# Reworking an antibody Fv against TusB

The target is sulfurtransferase complex subunit TusB from an Oceanospirillaceae bacterium.

Target sequence: MLHILQTHLSQADLARLLELAQEDDAIVLMDDGVYNQNQLTKPHCSIYVMQSHNEMRGLAAKQFTKPLDMAGLVQLTTNHTNSVSW

Starting Fv: VH: QVQLVQSGAEVKETGESLNISCKVSGNSDDAIVVSWVRQMPGNGLEWMGRINIDDSIANYRPSFQGHVTISADKSTSTAYLQWRSLKASDTAMYYCARREPIDFGPGFYAFVLGIWGQGTMVTVSS VL: EIVMTQSPLTLPVTPGAPASISCRSSQSRVDVFGNSLLDWYLQKPGQSPQLLIYLASNRASGVPDRFSGSGSGTDFTLKISRVEAEDVGVYYCMQRGRYRDFGQGTRLEIK

Here is the predicted structure of the unmutated complex.
Amino acid sequence: MLHILQTHLSQADLARLLELAQEDDAIVLMDDGVYNQNQLTKPHCSIYVMQSHNEMRGLAAKQFTKPLDMAGLVQLTTNHTNSVSW
Amino acid sequence: QVQLVQSGAEVKETGESLNISCKVSGNSDDAIVVSWVRQMPGNGLEWMGRINIDDSIANYRPSFQGHVTISADKSTSTAYLQWRSLKASDTAMYYCARREPIDFGPGFYAFVLGIWGQGTMVTVSS
Amino acid sequence: EIVMTQSPLTLPVTPGAPASISCRSSQSRVDVFGNSLLDWYLQKPGQSPQLLIYLASNRASGVPDRFSGSGSGTDFTLKISRVEAEDVGVYYCMQRGRYRDFGQGTRLEIK
Repeated sequence: MLHILQTHLSQADLARLLELAQEDDAIVLMDDGVYNQNQLTKPHCSIYVMQSHNEMRGLAAKQFTKPLDMAGLVQLTTNHTNSVSW
Repeated sequence: QVQLVQSGAEVKETGESLNISCKVSGNSDDAIVVSWVRQMPGNGLEWMGRINIDDSIANYRPSFQGHVTISADKSTSTAYLQWRSLKASDTAMYYCARREPIDFGPGFYAFVLGIWGQGTMVTVSS
Repeated sequence: EIVMTQSPLTLPVTPGAPASISCRSSQSRVDVFGNSLLDWYLQKPGQSPQLLIYLASNRASGVPDRFSGSGSGTDFTLKISRVEAEDVGVYYCMQRGRYRDFGQGTRLEIK
């Protein structure tokens, strides 16, 4: 499953998301959702961050995240993968 | 070199509490995720649950939830499997296994149970 | 939870002969890239389990090329092209998902 975060979640909601996410799920941080990086501690699933959205906000990517561009986002979202927006 | 070292064999009576451990050696930039796997005598493998040692978030197979507690100590890189009150049916070999990331392409990983502890035999007599 | 059914449960094999183990899942599970979330493990006598095949068809590091995995959806197969004495043990398929669901195991024996 693909989890798309476009807003900055509360610590409680982020913890709930991490309890629901399976190891083979992916989380995509975009827009203000990139601020969720600051509350993450080496999560168990893959974390992708829209690189331009980080750069626009003056944020450095965390070591446990993978940078994503628009081509990569299209690849993730055009598969038959189920997605959930938060 | 990553290794998992489990605590020694246990012989217990029904109703006693027990805490067995799995120490993860070696540093990693990836999350340290440890699973517990039960093998009852003469039977196959049963995944019980896992814990991410870095954030202490545990997940259980529903049949084990409420019957065991999975916990961790980040400062010692140790995962624990705990019983409040042992039953004879808890007699089994218990393995811990660490998640291993396998590079499966540019920036993508497969997460497998790649590294296993030696096992802890638990014997519960009535 | 996903029910994993292995066939056969016991597999006696003459040394040097091929072997084939079937695994069927009650649900299909794939990752975000469409890879089948099915792994194979071997437990040799007196040892801890070890990873053999991941994502249906990929050999783990150090696994001889006589081992191959195939399948997709709900039907998977592990093949050994020429069985050797060291291949004795119990083979488990495992479906990755919300949990880790093992099959019952297939005991490979030399006859």

Numbering is sequential along each chain. At the binding site, target Glu23 forms salt bridges with heavy-chain Arg50 and Arg99 and light-chain Arg100, while target Asp24 pairs with light-chain Arg96. Around this acidic patch, the heavy chain meets target Leu18, Glu19, Lys42, His44 and Lys66, and the light chain reaches target Gln22, Leu76 and Asn79.

Every structure and change in binding here is predicted rather than measured. Each mutant is made from, and compared with, the best design so far, called the parent sequence.

## Mutant 1

Is the version with heavy-chain N59K and light-chain R96Y a better binder than the parent sequence?

Result: No, it is predicted to be poorer. The replacements remove heavy-chain Asn59, which hydrogen-bonds to the backbone of target Glu19, and light-chain Arg96, which pairs with target Asp24. The mutant cannot be placed reliably, but tyrosine's inability to form that salt bridge is a plausible cost.

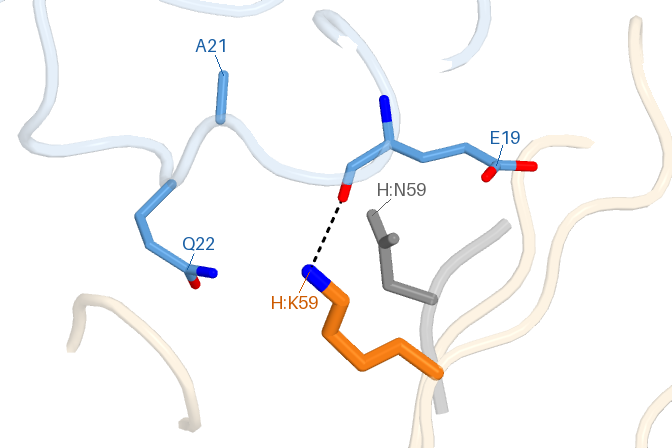
Heavy-chain N59K, with the old side chain gray, the new one orange, and target Glu19, Ala21 and Gln22 blue. In every panel, a dashed line is a polar contact in that particular model; the discussion ignores those that don't recur across predictions.

## Mutant 2

Can heavy-chain N52A and F111L be made without losing binding?

Result: No, binding is expected to drop. Asn52 hydrogen-bonds to the backbone of target Lys42, and Phe111 grazes the acidic patch. The new geometry is uncertain, though an alanine side chain cannot supply that hydrogen bond.

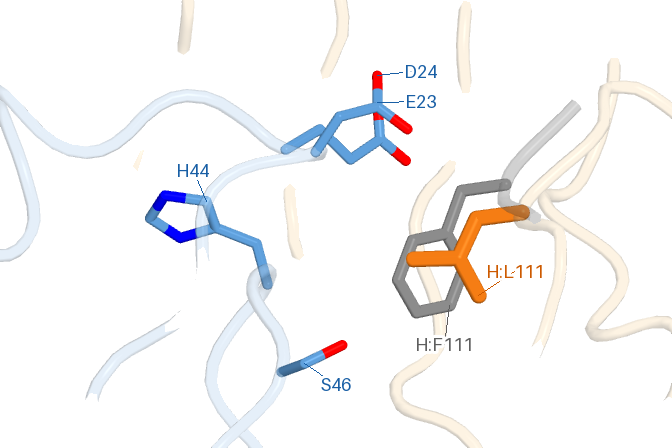
Heavy-chain F111L with target Glu23, Asp24, His44 and Ser46.

## Mutant 3

What do heavy-chain D55S and light-chain V32I do to binding?

Result: They impair predicted binding. Heavy-chain Asp55 only brushes target Thr41, and light-chain Val32 bonds to target Asn79 through its backbone, as isoleucine also could. Without a dependable model of the mutant, the loss is unexplained.

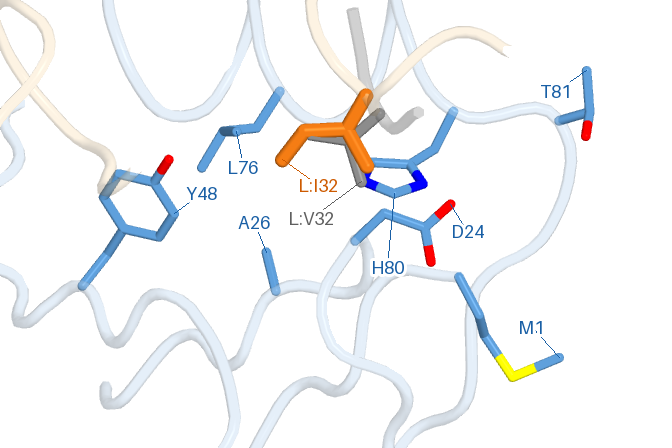
Light-chain V32I with target residues including Asp24, Ala26 and Leu76.

## Mutant 4

Is binding better after heavy-chain D29W and light-chain L37Y, or not?

Result: Not better; it is predicted to be far worse. Heavy-chain Asp29 skims target Lys42 and Gln63, while light-chain Leu37 rests against target Asp24. Bulky rings may crowd either spot, although their placement is unresolved.

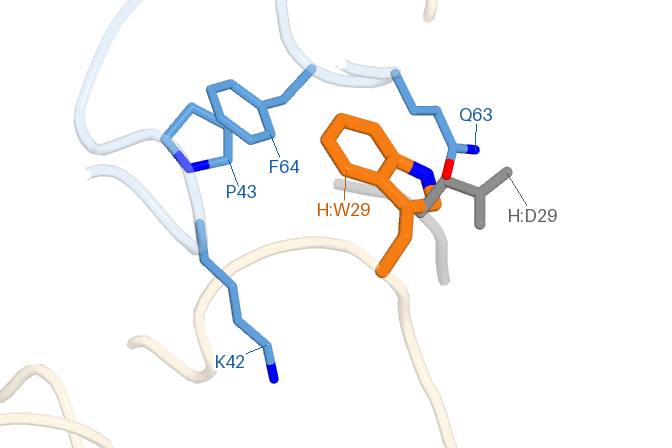
Heavy-chain D29W with target Lys42, Pro43, Gln63 and Phe64.

## Mutant 5

Is binding preserved, improved or reduced following heavy-chain D54N and light-chain D31E?

Result: Reduced, by prediction. Heavy-chain Asp54 lies against target Lys42, and light-chain Asp31 lightly touches target Asp24 and Thr81. No trustworthy structure emerges, but losing a negative charge beside lysine, or extending one near aspartate, could be unfavorable.

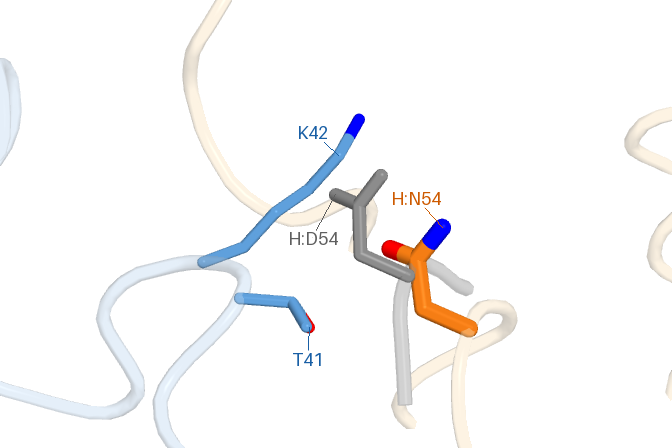
Heavy-chain D54N with target Thr41 and Lys42.

## Mutant 6

Do heavy-chain D29E, I32V and V33I make a better binder?

Result: Yes, they are predicted to, and all three enter the parent sequence. Glu29 now leans on target Gln63 and Ile33 on target His44, which their shorter predecessors hardly reach. Position 32 has no stable contact either way. The added reach may outweigh the packing lost between heavy-chain Ile57 and target Leu18 and Glu19, and between light-chain Arg98 and target Gln22.

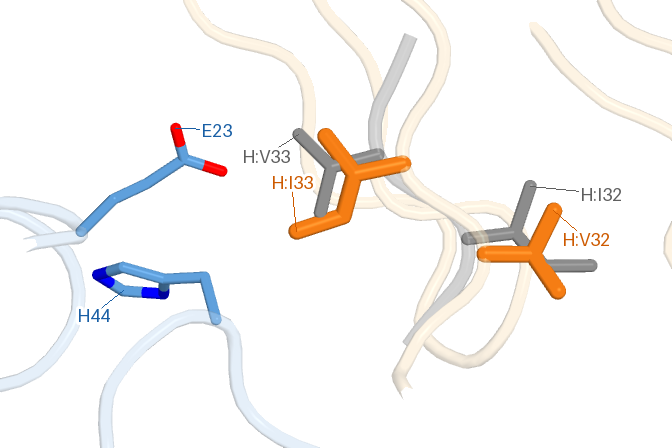
Heavy-chain V33I and I32V with target Glu23 and His44.

## Mutant 7

Does the version with heavy-chain A31G and F111K and light-chain D31N outperform the parent sequence?

Result: No, its computed binding is much poorer. Heavy-chain Ala31 sits against target Lys42, while heavy-chain Phe111 and light-chain Asp31 border the acidic patch. The mutant's arrangement is unclear; losing alanine's methyl group or phenylalanine's ring may loosen the loops.

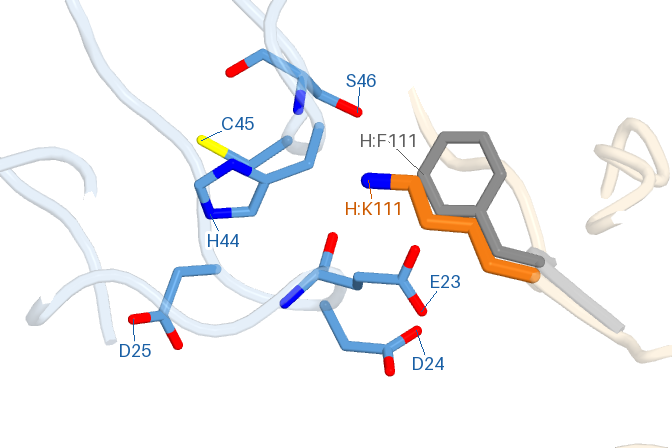
Heavy-chain F111K, overlaid on the parent's pose, with target residues including Glu23, Asp24 and His44.

## Mutant 8

Can heavy-chain D54L and G107E be introduced without sacrificing binding?

Result: No, a steep drop is predicted. Asp54 contacts target Lys42, and the Gly107 backbone hydrogen-bonds to target Tyr48 and Lys66. The new contacts cannot be assigned with confidence, but removing the acid beside Lys42 or disturbing those backbone bonds could hurt.

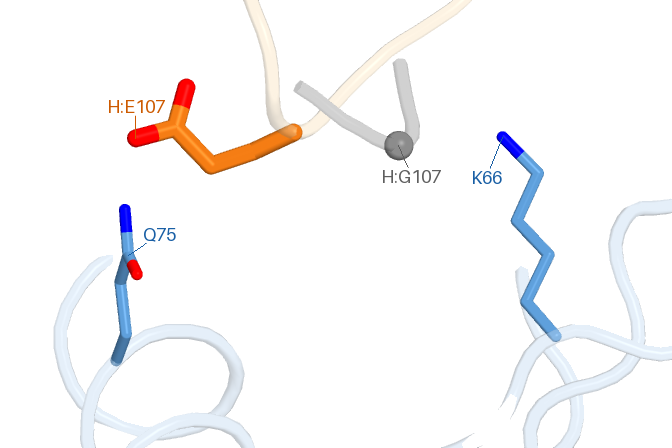
Heavy-chain G107E, overlaid on the parent's pose, with target Lys66 and Gln75.

## Mutant 9

How do heavy-chain I57L and A58T affect binding?

Result: They enhance modelled binding, and both are carried forward. Leu57 settles against target Leu18, which Ile57 no longer holds, and light-chain Arg98 regains its packing with target Gln22. Position 58 makes no lasting contact before or after. Leucine's branching may suit its hydrophobic neighbor, though Thr58 could help indirectly.

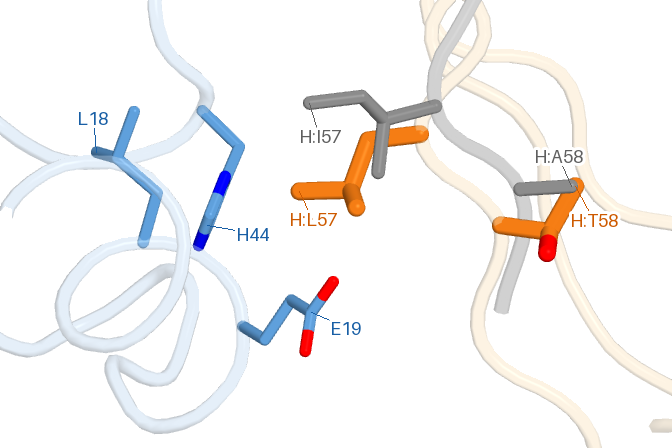
Heavy-chain I57L and A58T with target Leu18, Glu19 and His44.

## Mutant 10

Is binding better after heavy-chain Y109F and light-chain R100D, or not?

Result: No, the prediction is far worse. Heavy-chain Tyr109 lies along target Lys66, and light-chain Arg100 forms a salt bridge with target Glu23. The mutant's position is uncertain, but phenylalanine keeps the ring whereas aspartate reverses the charge, suggesting repulsion from the acidic patch.

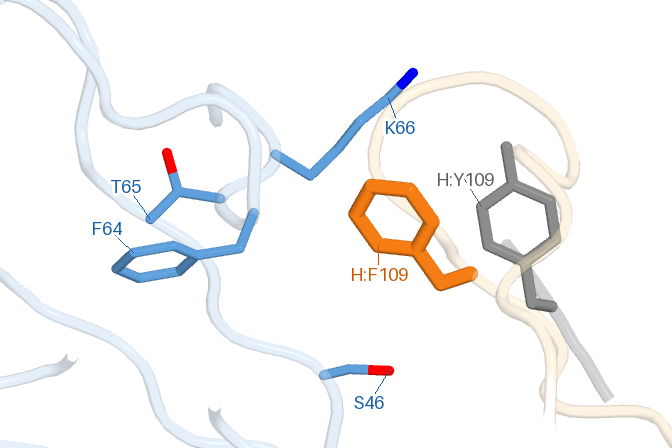
Heavy-chain Y109F with target Ser46, Phe64, Thr65 and Lys66.

## Mutant 11

Do heavy-chain L57K and light-chain R98Q preserve, improve or reduce binding?

Result: They greatly reduce predicted binding. Heavy-chain Lys57 gives up target Leu18 and merely grazes target Glu19. Light-chain Gln98 only brushes target Gln22, where arginine has packing and a backbone hydrogen bond. Heavy-chain Asn52 and Asp54 also release target Lys42. Gains elsewhere, including a salt bridge from heavy-chain Asp103 to target Lys66, apparently cannot compensate.

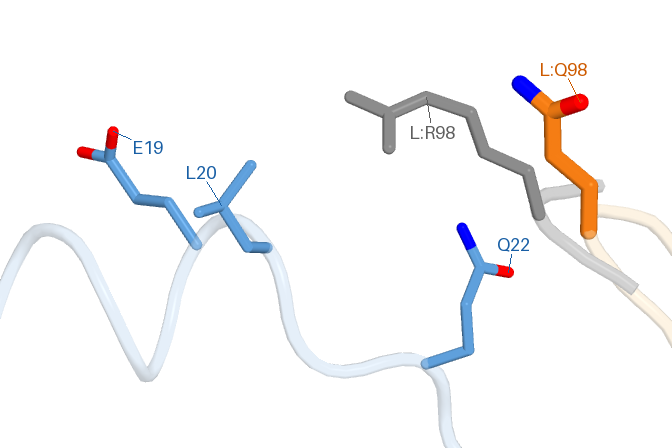
Light-chain R98Q with target Glu19, Leu20 and Gln22.

## Mutant 12

Do heavy-chain I33V and L57S make this Fv a better binder?

Result: No, a much worse one is predicted. The smaller side chains lose their packing against target His44 and Leu18, respectively. Heavy-chain Asn52 and Asp54 again let go of target Lys42, despite new contacts elsewhere. Hydrophobic bulk at 33 and 57 may help seat these loops.

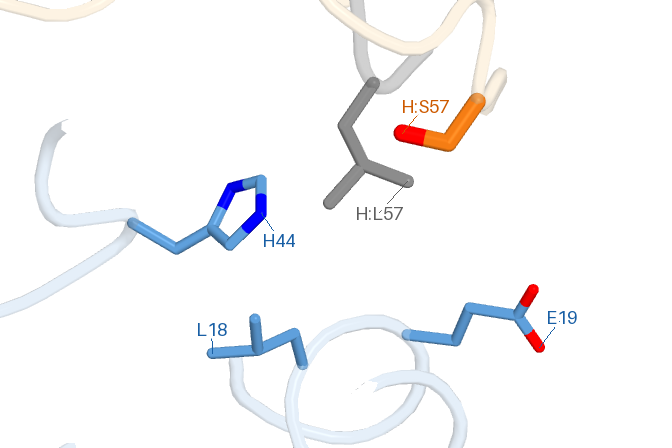
Heavy-chain L57S with target Leu18, Glu19 and His44.

## Mutant 13

Is the heavy-chain L57Y, G107Q and F108Q version a better binder than the parent sequence?

Result: No, it is computed to be poorer. Tyr57 trades target Leu18 for His44, and Gln108 loses phenylalanine's packing with target Tyr48. Gln107 reaches target Leu68, and its backbone bond moves from target Lys66 to Tyr48. The light chain gains packing around target Leu76, perhaps too little to offset the lost hydrophobic contacts.

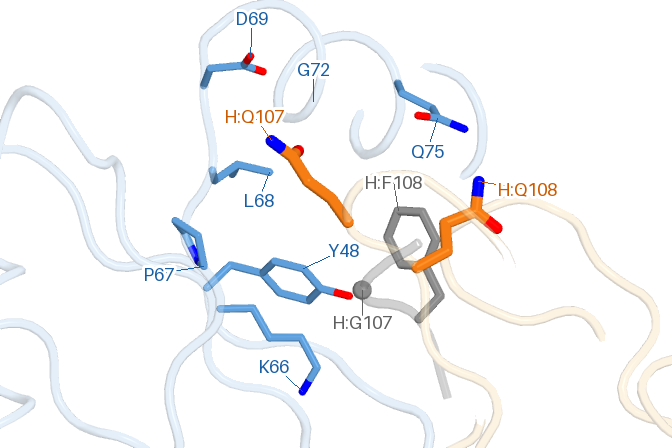
Heavy-chain G107Q and F108Q with target residues including Tyr48, Lys66, Leu68 and Gln75.

## Mutant 14

Can heavy-chain G107L and Y109H be made without losing binding?

Result: Yes, binding is expected to improve, and both join the parent sequence. Gly107 offers only a backbone bond to target Lys66, whereas Leu107 bonds through its backbone to target Tyr48 and nestles against that ring and target Leu68. His109 keeps tyrosine's contact with target Lys66 and adds a hydrogen bond. The nonpolar packing, the added bond or both could explain the gain.

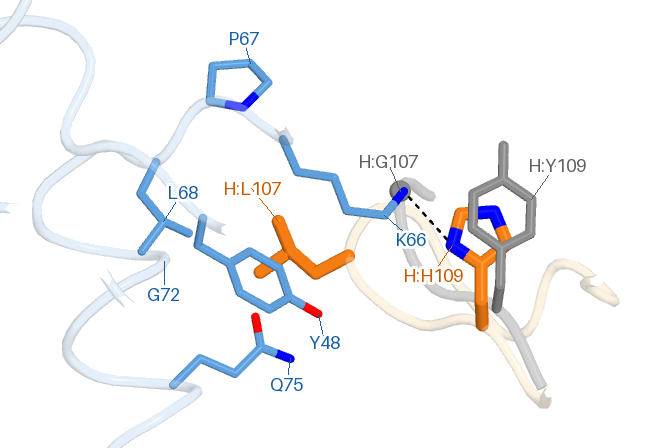
Heavy-chain G107L and Y109H with target residues including Tyr48, Lys66 and Leu68.

## Mutant 15

What do heavy-chain D54G and light-chain R98Y do to binding?

Result: They weaken modelled binding. Heavy-chain Gly54 has no side chain to lay against target Lys42. Light-chain Tyr98 rests on target Gln22 but lacks arginine's hydrogen bonds to that residue and the backbone of target Leu20. Either loss could matter.

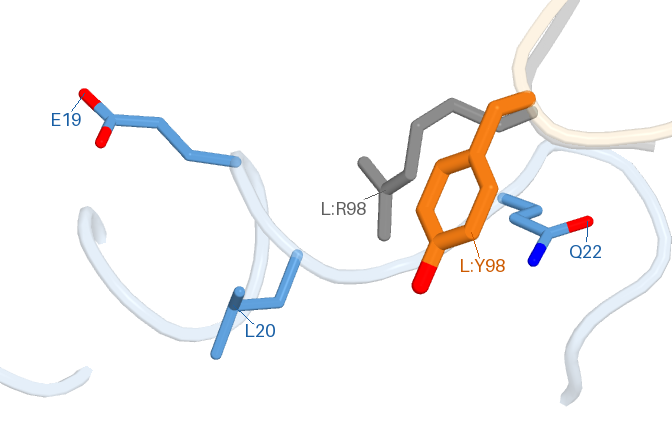
Light-chain R98Y with target Glu19, Leu20 and Gln22.

## Mutant 16

Is binding better after heavy-chain D103R and F108E, or not?

Result: Better, by prediction, and both are kept. Neither old residue holds the target steadily in this parent, nor does Arg103. Glu108 skims target Tyr48 and Lys66, and heavy-chain Leu107 gains a backbone bond to that lysine. An acid near lysine may help, but these contacts explain the gain only partly.

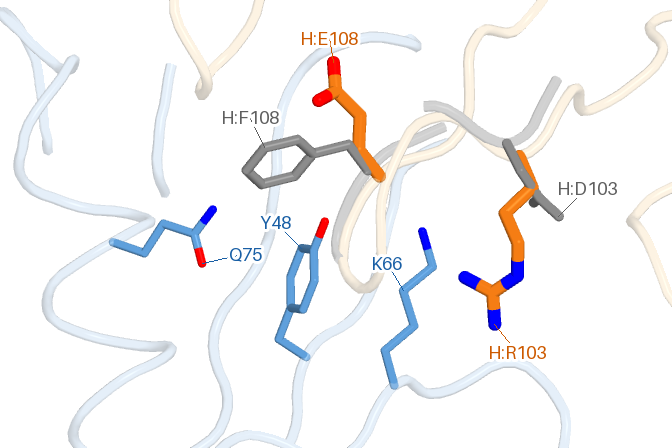
Heavy-chain F108E and D103R with target Tyr48, Lys66 and Gln75.

## Mutant 17

Is binding preserved, improved or reduced following heavy-chain E29D and light-chain V30L?

Result: Predicted binding is roughly preserved, and the parent sequence stays as it is. Either acid at heavy-chain 29 only brushes target Lys42 and Gln63, and neither residue at light-chain 30 keeps a target contact. These conservative changes probably have little to disturb.

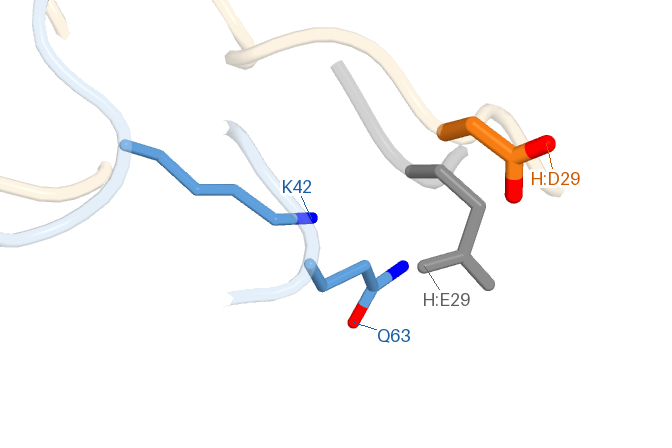
Heavy-chain E29D with target Lys42 and Gln63.

## Mutant 18

Do heavy-chain P106E, L107F and A110S make a better binder?

Result: No, a worse one is predicted. Phe107 reaches target Gln75 and Leu76 but loses leucine's packing with target Leu68 and backbone bond to target Lys66. Glu106, like proline, makes no stable contact, and Ser110 newly grazes target Asp24. Despite added contacts elsewhere, a poorer fit at 107 or the loss of proline's rigidity may dominate.

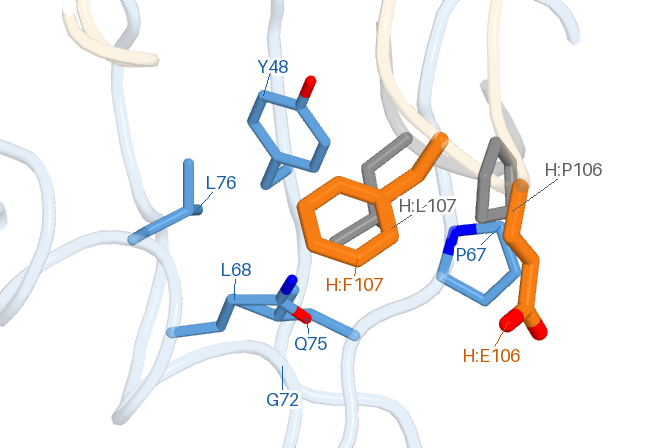
Heavy-chain L107F and P106E with target residues including Tyr48, Leu68, Gln75 and Leu76.

## What the target wants

The best design is mutant 16: VH: QVQLVQSGAEVKETGESLNISCKVSGNSEDAVIVSWVRQMPGNGLEWMGRINIDDSLTNYRPSFQGHVTISADKSTSTAYLQWRSLKASDTAMYYCARREPIRFGPLEHAFVLGIWGQGTMVTVSS VL: EIVMTQSPLTLPVTPGAPASISCRSSQSRVDVFGNSLLDWYLQKPGQSPQLLIYLASNRASGVPDRFSGSGSGTDFTLKISRVEAEDVGVYYCMQRGRYRDFGQGTRLEIK

It carries heavy-chain D29E, I32V, V33I, I57L, A58T, D103R, G107L, F108E and Y109H, with the light chain unchanged. Its predicted binding is far better than the starting design's, and its interface is modelled with confidence.

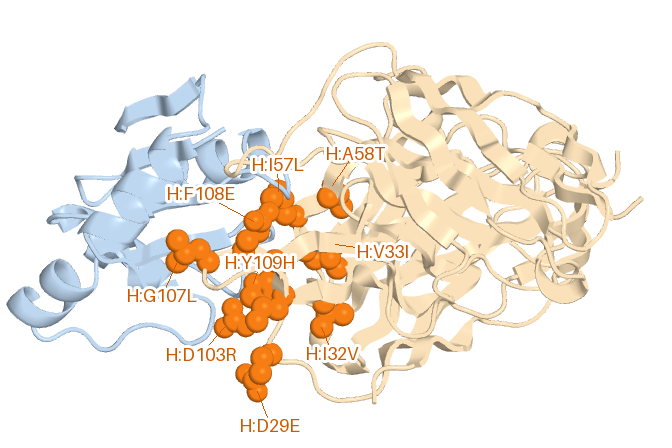
The whole final complex, with the target pale blue, the binder pale orange and side chains that differ from the start as orange spheres.

The predictions favor arginines around target Glu23 and Asp24, at heavy-chain 50 and 99 and light-chain 96 and 100. Light-chain Arg29 and Arg98 hold the neighboring target Gln22. Target Lys42 appears to suit small heavy-chain Ala31, hydrogen-bonding Asn52 and acidic Asp54.

Around these polar contacts, the predictions favor medium-sized aliphatic side chains: heavy-chain Ile33 on target His44, heavy-chain Leu57 on target Leu18, and heavy-chain Leu107 on target Tyr48, Leu68 and Gly72. Heavy-chain His109 adds a hydrogen bond to target Lys66, while light-chain Val32, Phe33 and Leu37 supply further packing.

Because every mutant combines replacements, preferences at single positions remain inferences. With that limit, the predictions argue against removing or reversing the positive charges facing the acidic patch, stripping the contacts with target Lys42, or exchanging the leucines at heavy-chain 57 and 107 for polar, charged or aromatic residues.